User: The target is Cas2, a CRISPR-associated protein from Pseudomonadota, and the binder is a nanobody.

Target: MANNIFISYDLNTPGQNYNNLIEQIKNLGNWAHVQHSLWHVKSNLNATQIRDALLRHIDKNDNLVVIDTSNNAISWSNVSTAVAQHLNSTWNA

Starting nanobody: QVQLQESGGGLVQAGGSLRLSCAASGSDVSLNLMTWYRQAPGKQREWVATMFRNGYTVYASSVEGRFTLSRDNAKNTVYLQMNSLKPEDTAVYYCNLFEDDENYWGQGTQVTVSS

Modelled complex:
Amino acid sequence: MANNIFISYDLNTPGQNYNNLIEQIKNLGNWAHVQHSLWHVKSNLNATQIRDALLRHIDKNDNLVVIDTSNNAISWSNVSTAVAQHLNSTWNA
Amino acid sequence: QVQLQESGGGLVQAGGSLRLSCAASGSDVSLNLMTWYRQAPGKQREWVATMFRNGYTVYASSVEGRFTLSRDNAKNTVYLQMNSLKPEDTAVYYCNLFEDDENYWGQGTQVTVSS
């Protein structure tokens, strides 16, 4: 069963080439570039699996959020402490 | 049309190794996402590892560092090398090919790890 996935990022490293990130997003499945930093893909992977696949293509200063609407799941990398606390207390409760 | 055949399962002692194979026909492993799942009796199917079209691999945390996913494009086959096997790795292992929003499954191969 293919999952409905949204991927959002903030890319904060000036001059870094993010083409590999974009190509990896496209490799997840049928895709649409919804907004500059927002993608929809149909994938057989869940939010955690997709986050882990994309992390190798960004640096630690970049933010990544992956939402799997098919399984009501969210995964992220490098959001603020306040945002992480909000998500942990409200999404996974 | 798309057919997947797993092989290489068997009985092995803890700490041992096995290599699983998934031979595909009707579709190209190099053009599709290839995934291994496993299912122990009475449990839900568990994701193990995925190889993307570009050859990148990701692994479940329970197997990372012990399992290695590879492919041979000339044989249209993906492999799962399983090292340092533990009794909790005991399961039927299924190969999956994801193409055009559809999942294709093999019949599975049994892996049994004795303590």

What is the site like?

Reply: It spans two helical stretches of the target, Glu23 to Leu28 and Gln49 to His57, plus nearby strand and loop residues, including Ala2, Asn30 and Lys42 to Leu45. Nanobody numbering is sequential. All structures and outcomes here are computed, not measured. The starting nanobody, which has no reliable pose, is the first template, meaning the best design so far.

User: What does N54D do in CDR2?

Reply: It ranks worse and is dropped. An amide becomes a negative carboxylate, but neither version docks reliably, so contacts cannot explain the loss.

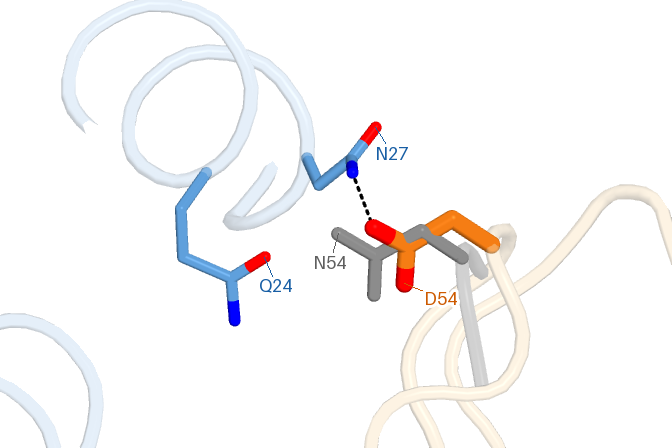
N54D near target Gln24 and Asn27, with the old side chain gray, the new one orange and target residues blue. Here and below, any dashes link polar atoms that lie close in one sampled model; only those that persist from model to model count as bonds in the text.

User: And N96Y/F98N in CDR3?

Reply: Computed binding goes down, so the template stays. The aromatic and amide side chains roughly trade places, and the pose remains uncertain.

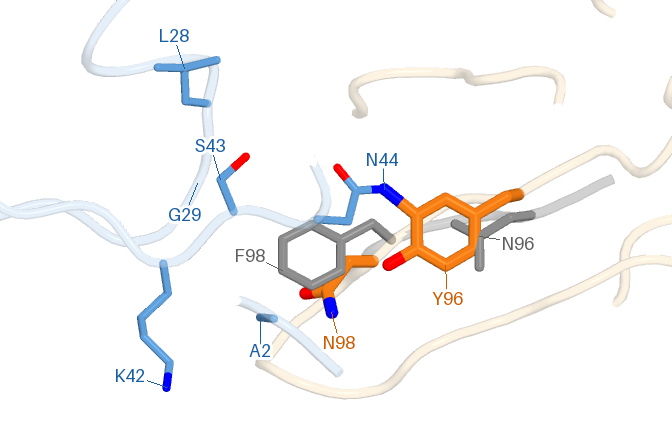
N96Y/F98N with target Ala2, Lys42, Ser43 and Asn44.

User: How about Y56H/D101Y?

Reply: The pair is predicted to be harmful and is discarded. It shrinks a CDR2 ring and removes a CDR3 charge without settling the pose.

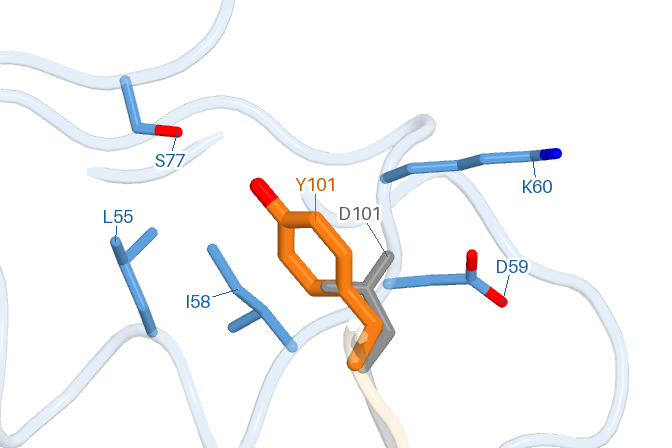
D101Y near target Leu55, Ile58 and Asp59, with the old binder overlaid on the new pose.

User: What about L33F/V58G?

Reply: This variant ranks worse and is set aside. CDR1 gains a ring and CDR2 loses a side chain, with no dependable contacts to interpret.

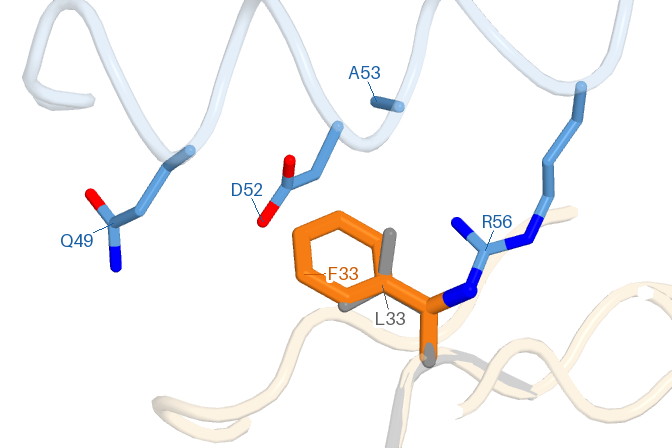
L33F near target Gln49, Asp52 and Arg56, with the old binder overlaid on the new pose.

User: What happens with Y56T alone?

Reply: Computed binding goes down, and the start remains the template. A smaller hydroxyl-bearing residue in CDR2 leaves the placement unresolved.

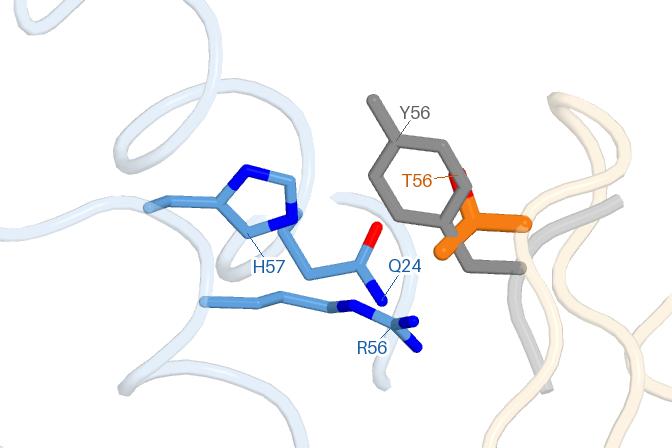
Y56T with target Gln24, Arg56 and His57.

User: And R53P/T57V, both in CDR2?

Reply: It ranks far better and becomes the template. A credible pose appears, with binder Pro53 resting against target Asn27, while binder Val57 makes no lasting contact. Proline restricts the backbone and may hold the loop in a suitable shape, though this variant alone cannot separate the two substitutions.

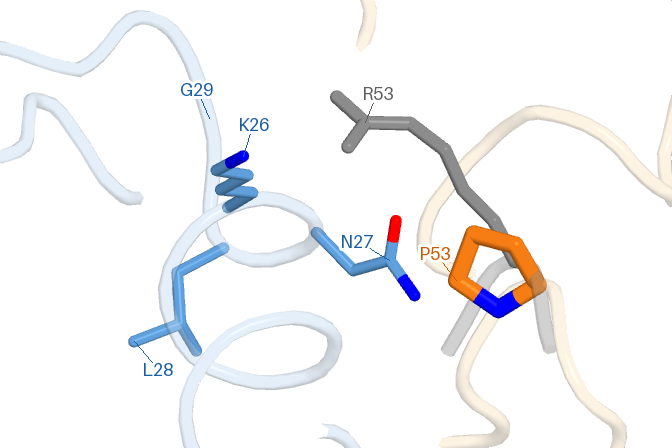
R53P with target Lys26, Asn27 and Leu28.

User: What does Y56T/V57T do on that template?

Reply: It is predicted to be advantageous and is carried forward. Binder Tyr56 lies against target Ala53 and Arg56; the smaller Thr56 still touches Arg56 and hydrogen-bonds to target Gln24 and His57. The restored binder Thr57 gains a backbone hydrogen bond to target Arg56, and binder Asn54 now packs against target Gln24. The loop may sit more snugly, though the credit is shared.

This design differs from the earlier, undocked Y56T variant only by Pro53. That suggests proline establishes the pose, and that threonine needs this pose to make its bonds.

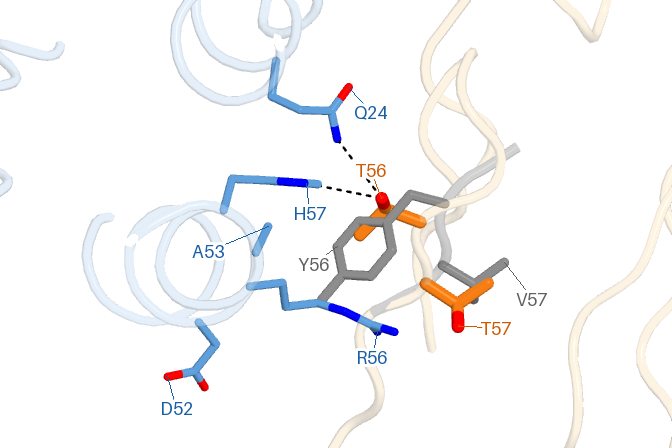
Y56T/V57T with target Gln24, Arg56 and His57.

User: How does N54S fare?

Reply: Computed binding goes up, making this the template. Binder Asn54 both packs against target Gln24 and hydrogen-bonds to it, whereas serine keeps just the bond. The contacts alone do not explain the gain, but a shorter polar side chain may fit more easily beside the helix.

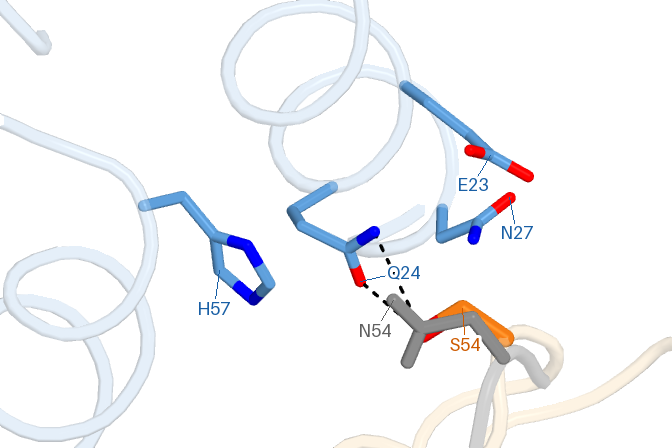
N54S with target Glu23, Gln24 and Asn27.

User: What about F98Y/D101Q in CDR3?

Reply: The pair is predicted to be very damaging and is not kept. In the template, binder Phe98 nestles against target Ala2, Lys42, Ser43 and Asn44, while binder Asp101 hydrogen-bonds to target Asn30 and touches Lys42. The variant docks differently, with Tyr98 against target Asp52 and Arg56 and Gln101 lacking a stable partner. The added hydroxyl may fit the original site poorly, or the lost negative charge beside Lys42 may matter.

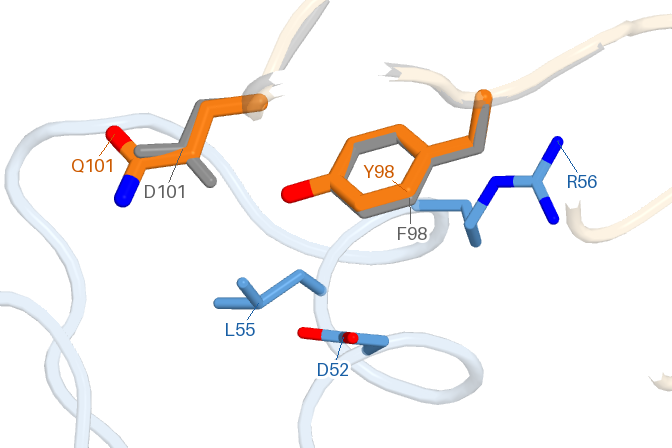
F98Y/D101Q with target Asp52, Leu55 and Arg56, the old binder overlaid on the new pose.

User: And P53N/S54Y?

Reply: Computed binding goes down sharply, so the template holds. The binder gives up the proline against target Asn27 and the serine bonded to target Gln24, and no longer docks reliably. A looser loop or a bulky ring could each be responsible.

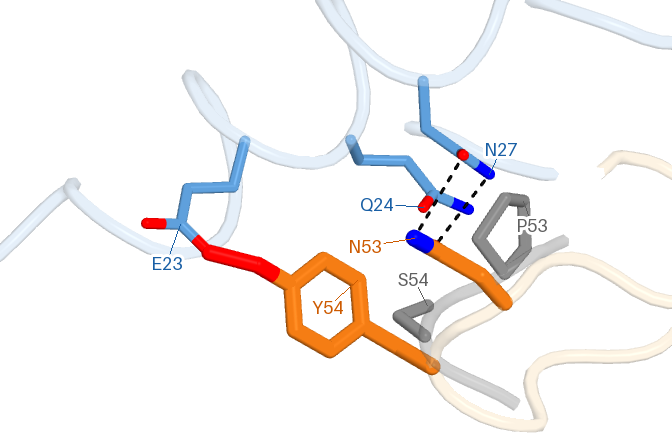
P53N/S54Y with target Glu23, Gln24 and Asn27.

User: What comes of T50F/N96L?

Reply: It ranks far worse and is dropped. In the template, binder Thr50 in CDR2 touches target Leu45, and binder Asn96 hydrogen-bonds to target Asn44. The variant has no trustworthy pose. Phenylalanine may crowd Leu45, and a leucine side chain cannot hydrogen-bond.

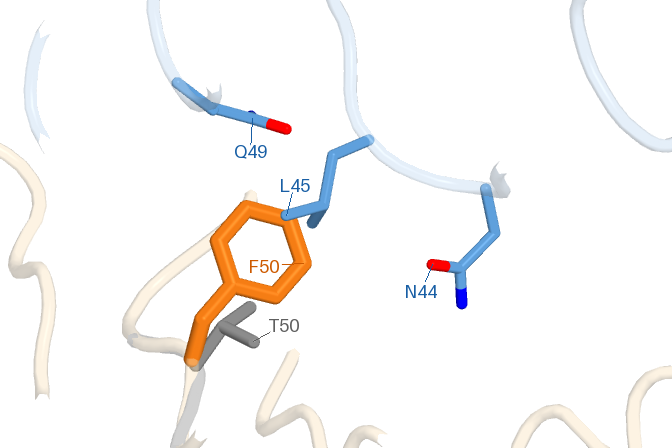
T50F with target Asn44, Leu45 and Gln49, the variant overlaid on the earlier pose.

User: How about F98D/N103S?

Reply: These CDR3 substitutions are predicted to be very harmful and are discarded. The pose becomes uncertain. Aspartate offers little of the broad packing surface of binder Phe98, and serine may be too short to reproduce the hydrogen bond from binder Asn103 to target Asn44.

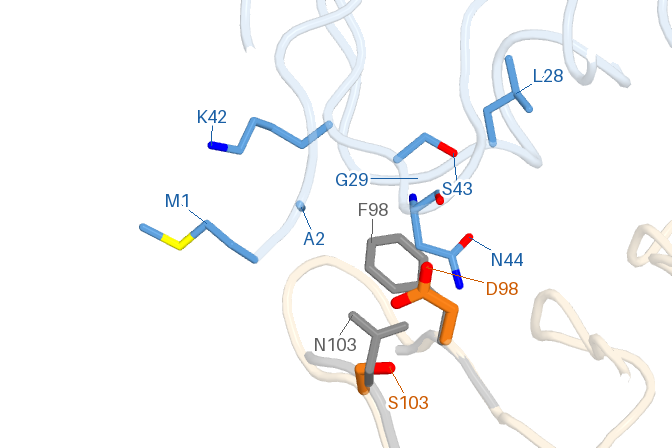
F98D/N103S with target Ala2, Lys42 and Asn44, the variant overlaid on the earlier pose.

User: What does P53K/T56Y do?

Reply: Computed binding goes down steeply, leaving the template in place. Binder Pro53 on target Asn27 and binder Thr56, bonded to target His57, are both replaced, and no clear pose survives. Tyr56 is compatible with docking in the R53P/T57V variant, so losing proline is the likelier cause.

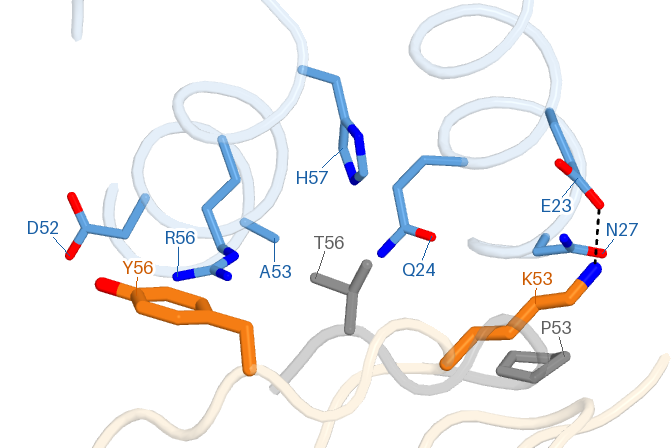
P53K/T56Y with target Asn27, Arg56 and His57.

User: And T57M?

Reply: It is predicted to be tolerated, ranking about the same, so the template keeps threonine. Both residues make a backbone hydrogen bond to target Arg56, which probably explains why the side chain matters little in this swap.

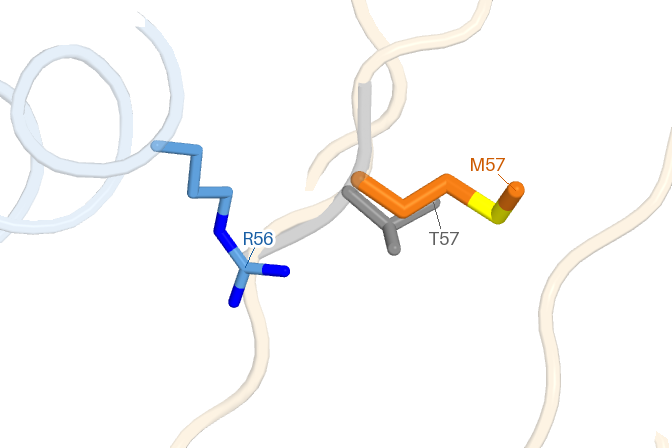
T57M with target Arg56.

User: What about F52W/D100Q?

Reply: The variant ranks much worse and is set aside, with no convincing pose. Binder Phe52 in CDR2 sits among target Gln24, Leu28, Leu45 and Ala53, a largely hydrophobic patch that tryptophan may overfill. Binder Asp100 in CDR3 only grazes target Asn30, so the ring is the stronger suspect, though the lost charge could contribute.

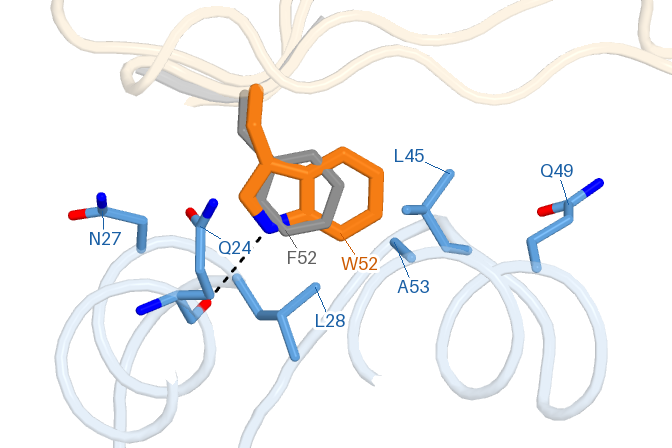
F52W with target Gln24, Leu28, Leu45 and Ala53.

User: How does F98I/N103P fare?

Reply: It is predicted to be severely damaging and is not adopted. Reliable docking is lost. Isoleucine is hydrophobic but lacks the flat ring that binder Phe98 lays against target Ala2 and Lys42 to Asn44. Proline removes the amide of binder Asn103 that bonds to target Asn44, and may also distort CDR3.

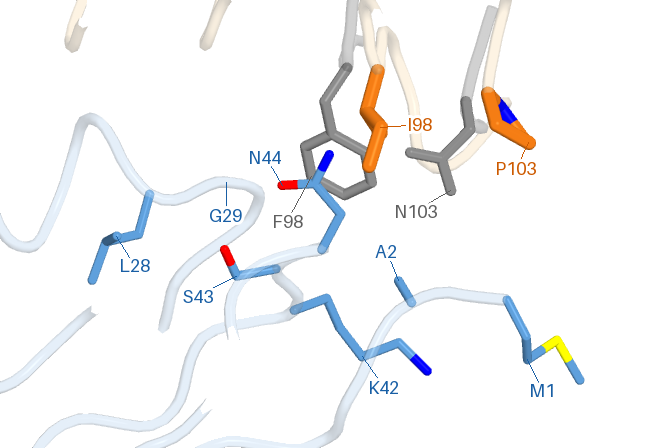
F98I/N103P with target Ala2, Lys42 and Asn44, the variant overlaid on the earlier pose.

User: Which design is best overall?

Reply: The one carrying R53P/N54S/Y56T. It ranks far better than the start and has a confidently predicted interface.

Final nanobody: QVQLQESGGGLVQAGGSLRLSCAASGSDVSLNLMTWYRQAPGKQREWVATMFPSGTTVYASSVEGRFTLSRDNAKNTVYLQMNSLKPEDTAVYYCNLFEDDENYWGQGTQVTVSS

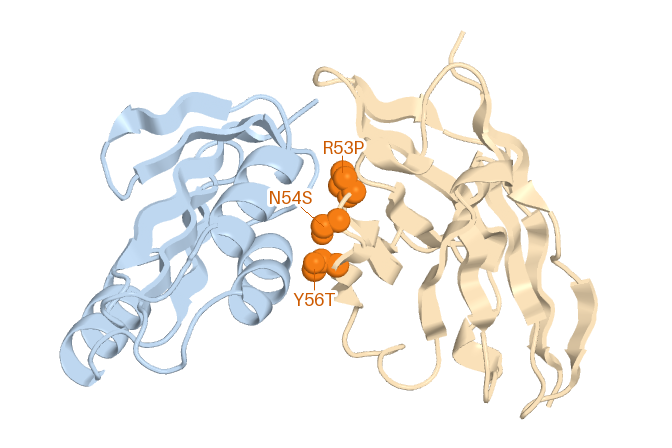
The whole final complex, with the target pale blue, the binder pale orange and side chains that differ from the start as orange spheres.

User: What does this target want from a binder?

Reply: The predictions favor a CDR2 with proline at 53 against target Asn27, and small hydroxyl residues at 54 and 56 bonding to target Gln24 and His57. Binder position 57 reaches target Arg56 through a backbone bond and accepts threonine or methionine.

The modelled hydrophobic center is binder Phe52, Leu33 and Thr50, gathered around target Leu28 and Leu45. It is flanked by binder Val58 on target Asp52 and Ala53, and by framework Trp47 on target Gln49. In CDR3, the predictions favor keeping the ring of Phe98, the amides of Asn96 and Asn103 that bond to target Asn44, and the carboxylate of Asp101 beside target Asn30 and Lys42.

They disfavor replacing Pro53 or Phe98, adding bulk at binder positions 50, 52 or 54, and removing those CDR3 polar groups. These warnings come mostly from paired substitutions, so each position's individual share is uncertain.